# Mutating an antibody Fv against a DUF3562 protein

The target is a DUF3562 domain-containing protein from Thermomonosporaceae.

Target sequence: MDTAAREKTAMNEVTARLMKAYGDTHGADEVAEAVSAIHHRFDGRPVRDFVPILVERDARRALSG

Starting Fv, numbered sequentially along each chain: VH: QLQLQESGPGLVKPSETLTLTCTVSGGSNLLDFYVIVWIRQPPGKGLEWIGHISEGGYANYNPSLKSRVTVSVDTSKNQFSLKLNSVAATDTALYYCARLFLTDDAAGMDIWGQGTLVTVSS VL: QSALTQPASVSGSPGQSITISCTGTSSDVGLNDAVSWYQQHPGKAPELMIYKVSTRPSGVSDRFSGSKSGNTASLTISGLQAEDEADYYCSSITSSGVTVFGGGTKLTVL

Folding the sequences together gives this model.
Amino acid sequence: MDTAAREKTAMNEVTARLMKAYGDTHGADEVAEAVSAIHHRFDGRPVRDFVPILVERDARRALSG
Amino acid sequence: QLQLQESGPGLVKPSETLTLTCTVSGGSNLLDFYVIVWIRQPPGKGLEWIGHISEGGYANYNPSLKSRVTVSVDTSKNQFSLKLNSVAATDTALYYCARLFLTDDAAGMDIWGQGTLVTVSS
Amino acid sequence: QSALTQPASVSGSPGQSITISCTGTSSDVGLNDAVSWYQQHPGKAPELMIYKVSTRPSGVSDRFSGSKSGNTASLTISGLQAEDEADYYCSSITSSGVTVFGGGTKLTVL
């Protein structure tokens, strides 16, 4: 299984869910920027499989406030 | 006070599909975004990870089981489900659900259900 | 999918210290600090004792400590008590996000 491809797909799905949940209140560009910025905080982590989960959690916190 | 409770059939015939439900109850609040893990333990043997799923639906699976297993979540009912297809006698085990405590740099299964025994027999 | 190697059993007397080893590879135990330890009494669900190699969750006695050197993690229990008699499992996460468990160690007190 290609972990990089799996992460890219998972991150696209995270972005789609957050667009649906917050796109009306924050705009699509703001949601995409938040997801991208938070995702980059995890660059260099040796275990990647939880990164999409952590990004979704943190993005929801940021977009809720 | 958070509690997890597994439920399911107890007895399943070979080649059929096993479906288990993990119901999350209690507690005033959780951390935001948690993960439910499915683990099994054959009688007298050790623990085997089956897979996990986040509240958002992001899942991962034990490679040896991936072709037969699906996990899912219904957040409106606080329920997580495990489906295991084409069961055999070797799938007889005590099945647990557990909450994965997950932070930026740590993970652990800190809350477990009591477990439910599933026997695969004709 | 590599199993982590634990001794099948360990024993000690009340008041003594014992150590349970958990040996894996560079791709699971050596890779990161994701080792956790679980205690399981007969007929009961496992309970988290240590995570992140050496961190105790709230409510776990400071008699339990964890460490790692190379590809081997260790759980040390000091001041052994009768209630420490249980099965102990180590666990870690591989580079592909797969959780693995050790085979378990039966601790007998006295």

All structures and binding effects here are computed rather than measured.

## Variant 1: heavy I36W/G56V

The predicted affinity conferred by heavy I36W/G56V exceeds that of the starting design. In CDR-H2, G56 hydrogen-bonds through its backbone to target R17, whereas valine rests against that arginine. Heavy position 36, in CDR-H1, has no lasting target contact before or after, so any effect there is probably indirect. Neither mutation can be credited alone, and both carry forward.

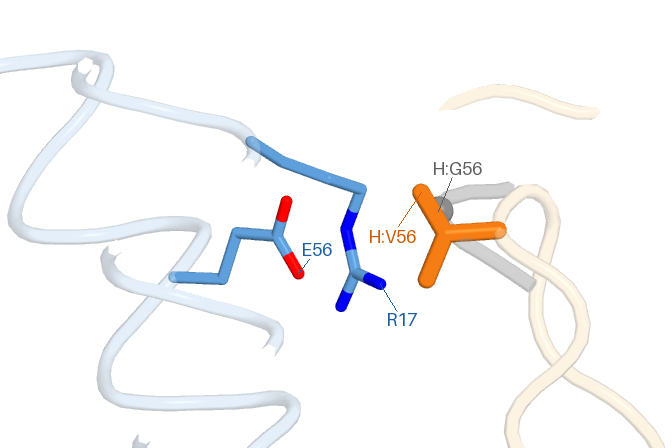
Heavy G56V beside target R17 and E56, with the old residue gray, the new side chain orange and target residues blue. The close-ups each come from a single predicted structure, whose polar contacts are dashed; the text counts only contacts that most of the models share.

## Variant 2: light G97M

After light G97M, the binder is predicted to hold the target far more loosely than the best design so far does. This CDR-L3 glycine only grazes target V47 and D49. The variant cannot be placed reliably on the target, so crowding by methionine is just a plausible guess. Glycine stays.

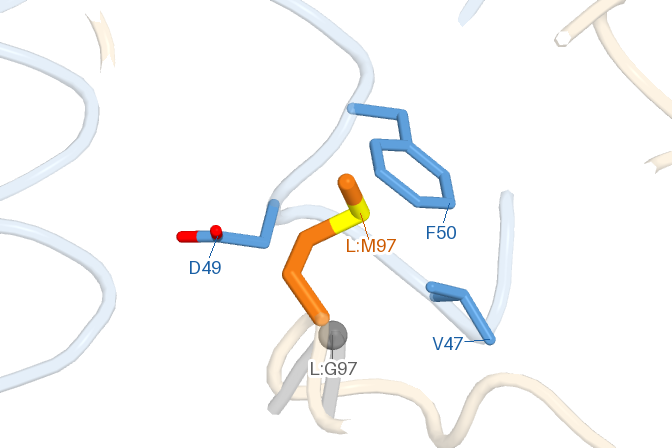
Light G97M laid onto the earlier design's pose, near target V47, D49 and F50.

## Variant 3: heavy F33Y/light A34L

Adding heavy F33Y/light A34L is expected to make binding tighter. Heavy position 33 still lies against target R57, though its backbone hydrogen bond disappears. In CDR-L1, leucine reaches target V47 and F50, where alanine had no stable contact. Covering these nonpolar residues may explain the gain, but neither mutation is tested alone. Both carry forward.

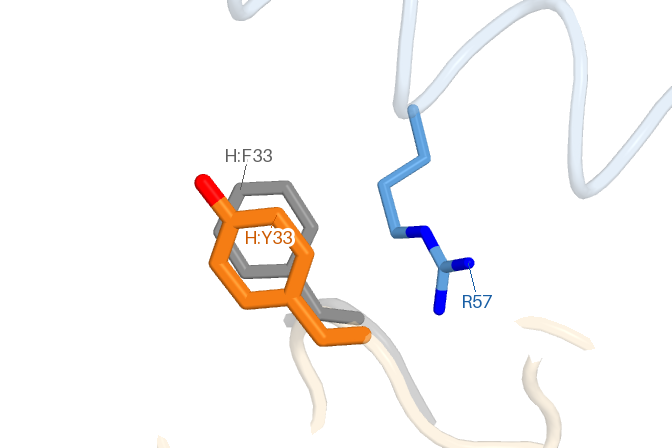
Heavy F33Y beside target R57.

## Variant 4: heavy V56I

Computed binding strength for heavy V56I is far lower than for the best design so far. The side chain trades contact with target R17 for E56, and light N32 and S95 lose contacts with target P46 and D49, respectively. Perhaps even one extra carbon is enough to shift the Fv. Valine stays.

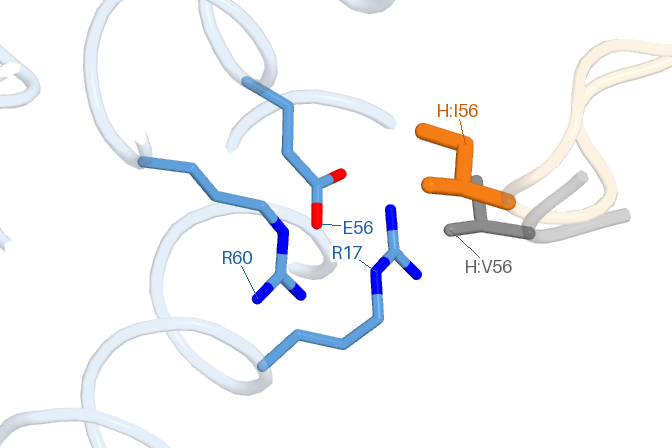
Heavy V56I with target R17, E56 and R60.

## Variant 5: heavy V56A/light S95E

Heavy V56A/light S95E brings essentially no predicted change from the best design so far. Alanine only brushes target R17 and E56. In CDR-L3, glutamate keeps serine's backbone hydrogen bond with target R48 but loses the bonds to P46 and D49. The lost contacts seem dispensable, unless the mutations offset each other. Neither is kept.

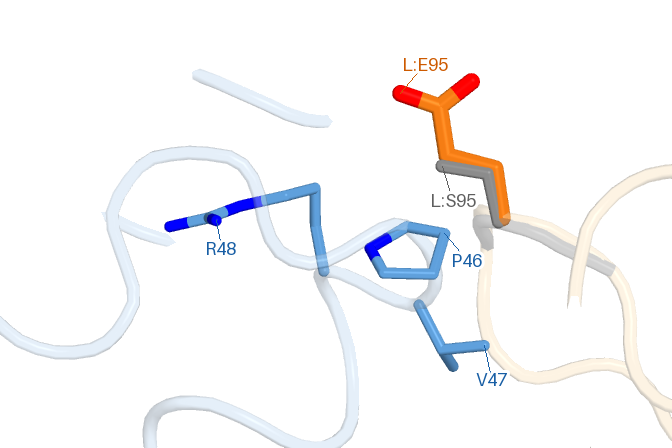
Light S95E beside target P46, V47 and R48.

## Variant 6: heavy V56L/L102Y

With heavy V56L/L102Y, the modelled binder appears to bind much less tightly. Leucine at heavy 56 only skims target R17. In CDR-H3, tyrosine keeps contact with target F50 and L54 but loses I53, while heavy Y58 lets go of target R6. Extra bulk at either mutated site could be responsible, and the pair is dropped.

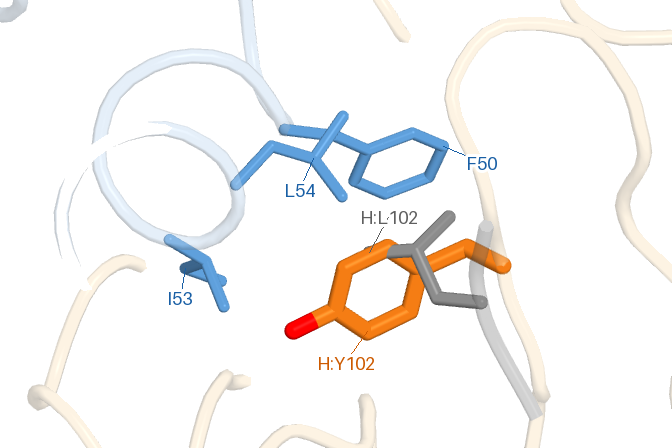
Heavy L102Y with target F50, I53 and L54.

## Variant 7: heavy Y58R/L102F

The predicted affinity conferred by heavy Y58R/L102F falls far below that of the best design so far. In CDR-H2, Y58 hydrogen-bonds to target R6 and D49 and also lies against A10, P52 and I53. Arginine forms a salt bridge with D49, but gives up P52 and I53 and brings positive charge near R6. Heavy F102 keeps leucine's partners, so suspicion falls on the arginine, without proof. Neither is kept.

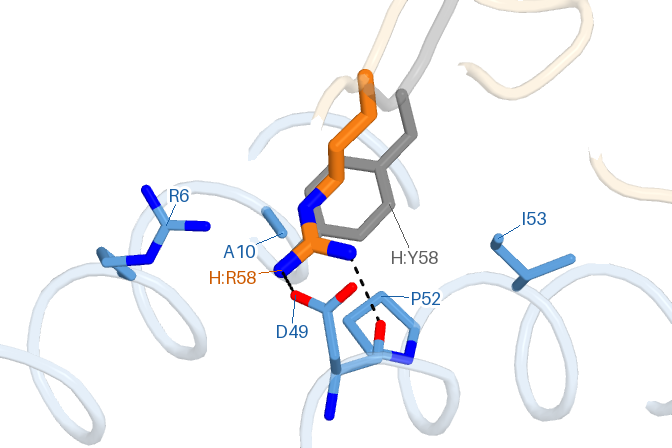
Heavy Y58R among target R6, A10, D49, P52 and I53.

## Variant 8: heavy L100G/D104E

After heavy L100G/D104E, both in CDR-H3, the predicted grip is far looser than in the best design so far. Glycine removes a glancing contact with target F50 and may make the loop floppier. Glutamate preserves the salt bridge to target R45 and reaches F42, but approaches the like-charged target D58. Either mutation could be costly, and both are dropped.

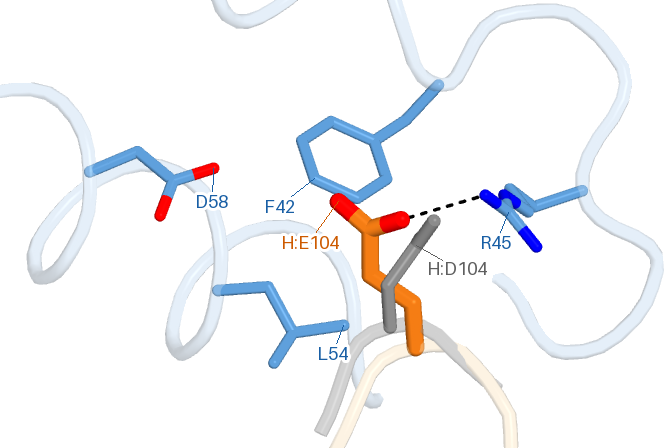
Heavy D104E with target F42, R45, L54 and D58.

## Variant 9: heavy V56R/Y58I

Adding heavy V56R/Y58I is expected to make binding weaker. Arginine leaves target R17 for E56 and R60, where R60 may repel it. Isoleucine retains contact with target P52 and I53 but cannot supply tyrosine's hydrogen bonds to R6 and D49. The best design so far is unchanged.

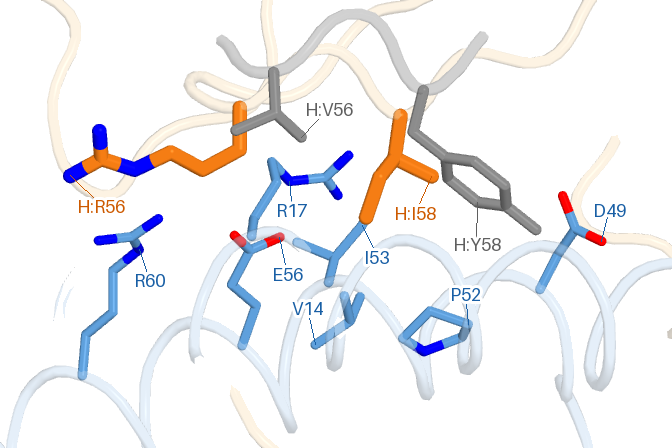
Heavy V56R/Y58I with target residues including R17, D49, P52, I53, E56 and R60.

## Variant 10: heavy D104A

Predicted binding strength for heavy D104A is about level with the best design so far. The salt bridge to target R45 gives way to a backbone hydrogen bond, and neighboring heavy D105 takes over the charge pairing. That handover may explain why the acid is not missed. The mutation is not kept.

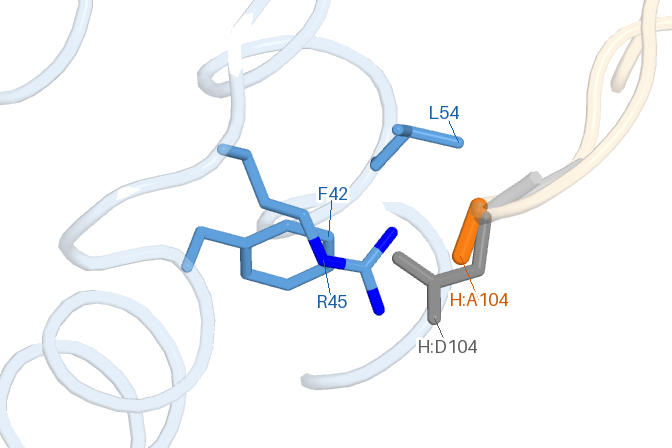
Heavy D104A near target F42, R45 and L54.

## Variant 11: heavy N60H

Heavy N60H is a large predicted regression from the best design so far. At this CDR-H2 site, histidine hydrogen-bonds to target D49 as asparagine does, and also presses against it. However, heavy Y58 loses its hold on D49, and heavy Y33 no longer rests on target R57. The larger ring probably disturbs the fit around D49. Asparagine stays.

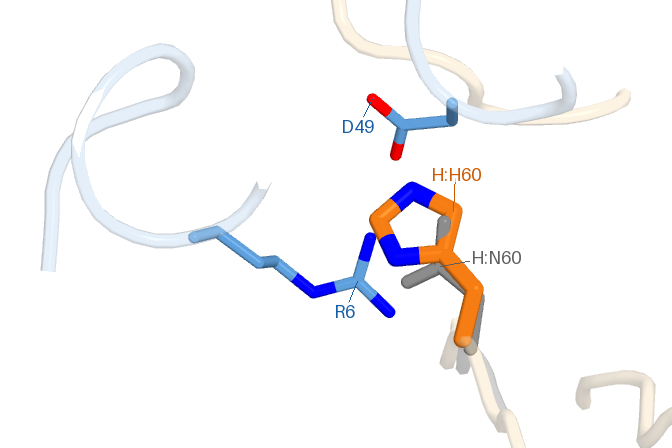
Heavy N60H beside target R6 and D49.

## Variant 12: heavy N60W/light L31V

With heavy N60W/light L31V, the binder is predicted to bind far less tightly. Beforehand, heavy N60 hydrogen-bonds to target D49, and light L31, in CDR-L1, touches target P46. No dependable bound structure emerges, so new contacts cannot explain the result, though crowding at heavy 60 would fit the histidine variant. Both mutations are dropped.

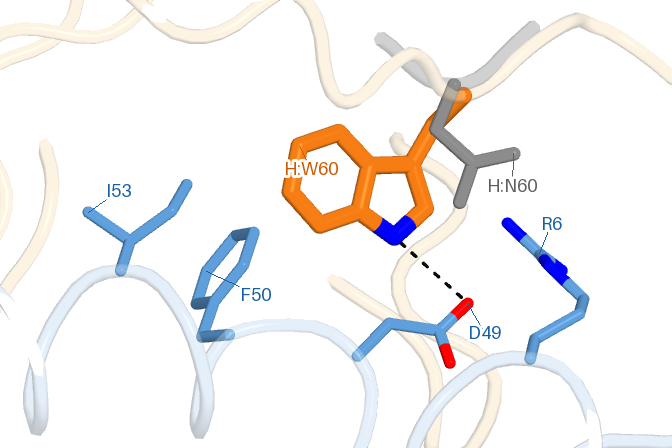
Heavy N60W with target R6, D49, F50 and I53.

## Variant 13: heavy V56I/light S95H

The computed affinity conferred by heavy V56I/light S95H trails that of the best design so far by a wide margin. Isoleucine again moves from target R17 to E56. Histidine leans on target P46 but loses serine's hydrogen bonds to the P46, R48 and D49 backbone. Heavy V56I is very costly alone, so histidine's share is unclear. Neither is kept.

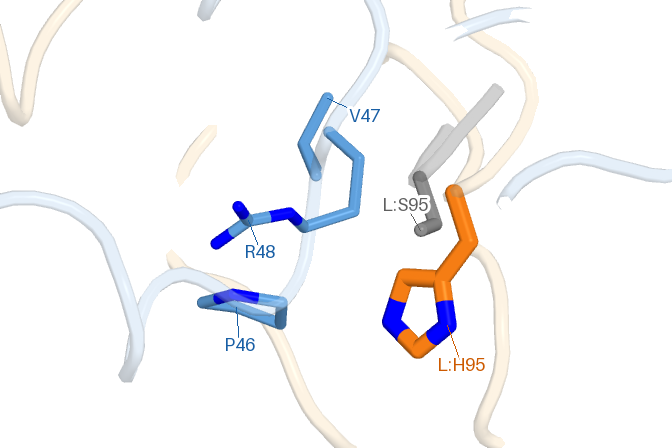
Light S95H near target P46, V47 and R48.

## Variant 14: heavy V56H/Y58K

After heavy V56H/Y58K, the binder is expected to hold on more loosely than the best design so far does. Histidine exchanges target R17 for E56. Lysine keeps contact with target A10, P52 and I53 and forms a salt bridge with D49, but replaces the hydrogen bond to R6 with likely repulsion. Either mutation may contribute, and both are dropped.

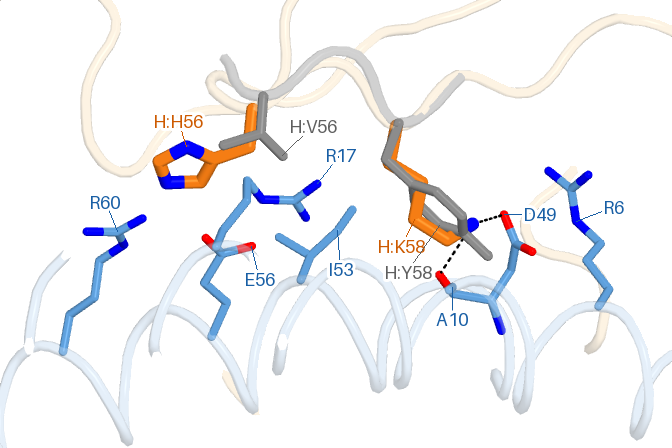
Heavy V56H/Y58K with target residues including R6, A10, R17, D49 and E56.

## Variant 15: heavy A59E/D104Q

Adding heavy A59E/D104Q is predicted to weaken binding. Heavy position 59, in CDR-H2, keeps its backbone hydrogen bond to target R6. Glutamine touches target F42 and turns the R45 salt bridge into a hydrogen bond. Since alanine is tolerated at heavy 104, these contacts do not clearly explain the loss. Neither mutation is kept.

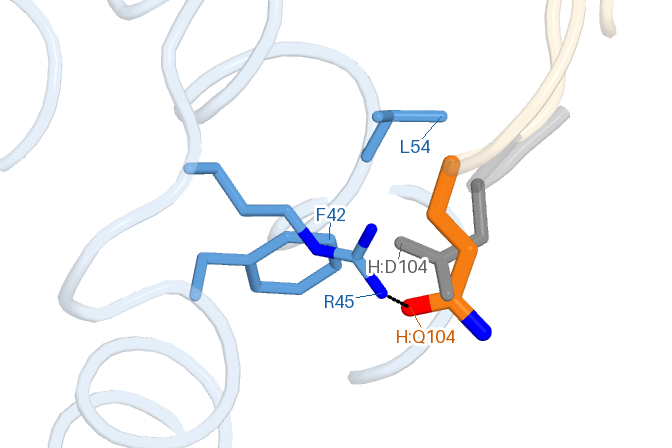
Heavy D104Q beside target F42, R45 and L54.

## Variant 16: light I93F

Modelled binding strength for light I93F is higher than for the best design so far. At this CDR-L3 site, both side chains contact target V47 and F50, and light N32 now also meets V47. The broader aromatic ring probably covers this nonpolar patch more fully. The mutation is kept.

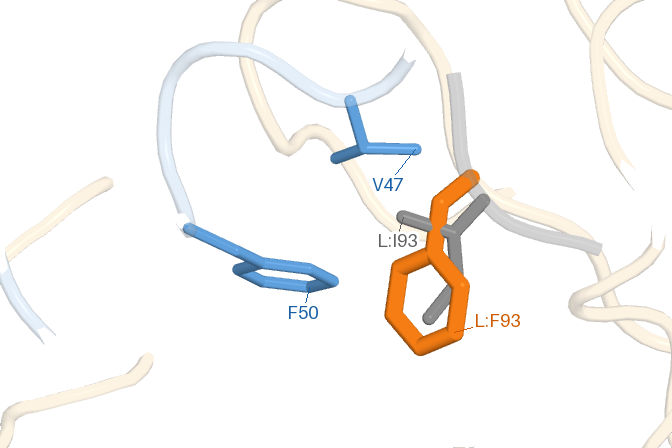
Light I93F with target V47 and F50.

## The final design

The best design overall combines heavy F33Y/I36W/G56V with light A34L/I93F. It is predicted to bind far better than the starting Fv, with a confidently modelled interface.

Final sequence: VH: QLQLQESGPGLVKPSETLTLTCTVSGGSNLLDYYVWVWIRQPPGKGLEWIGHISEVGYANYNPSLKSRVTVSVDTSKNQFSLKLNSVAATDTALYYCARLFLTDDAAGMDIWGQGTLVTVSS VL: QSALTQPASVSGSPGQSITISCTGTSSDVGLNDLVSWYQQHPGKAPELMIYKVSTRPSGVSDRFSGSKSGNTASLTISGLQAEDEADYYCSSFTSSGVTVFGGGTKLTVL

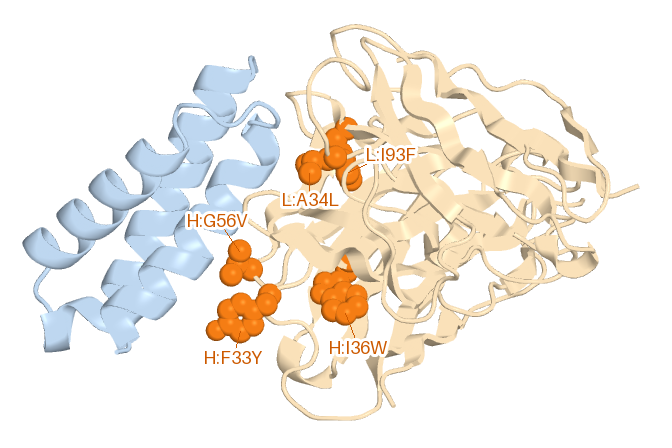
The whole final complex, with the target pale blue, the binder pale orange and side chains that differ from the start as orange spheres.

## What this target wants

The predictions favor nonpolar cover over target V47, F50, I53 and L54, supplied by light F93, light L34 and heavy L102. Light F93 is the only gain isolated by a single mutation. Light L34 arrives together with heavy Y33, which lies against target R57, and heavy V56 arrives with heavy W36.

Around target R6 and D49, they favor tyrosine at heavy 58, which offers a ring and hydrogen bonds without positive charge, beside a compact asparagine at heavy 60. Heavy 56, near target R17, does best with a small side chain such as valine. Heavy 104 can give up its charge, apparently because heavy D105 can pair with target R45.

The clearest things to avoid are isoleucine at heavy 56, histidine at heavy 60 and methionine in place of light G97. Paired mutations also argue, less directly, against other large residues at heavy 56 and 60, positive or aliphatic replacements for heavy Y58, and aromatic rings at heavy 102.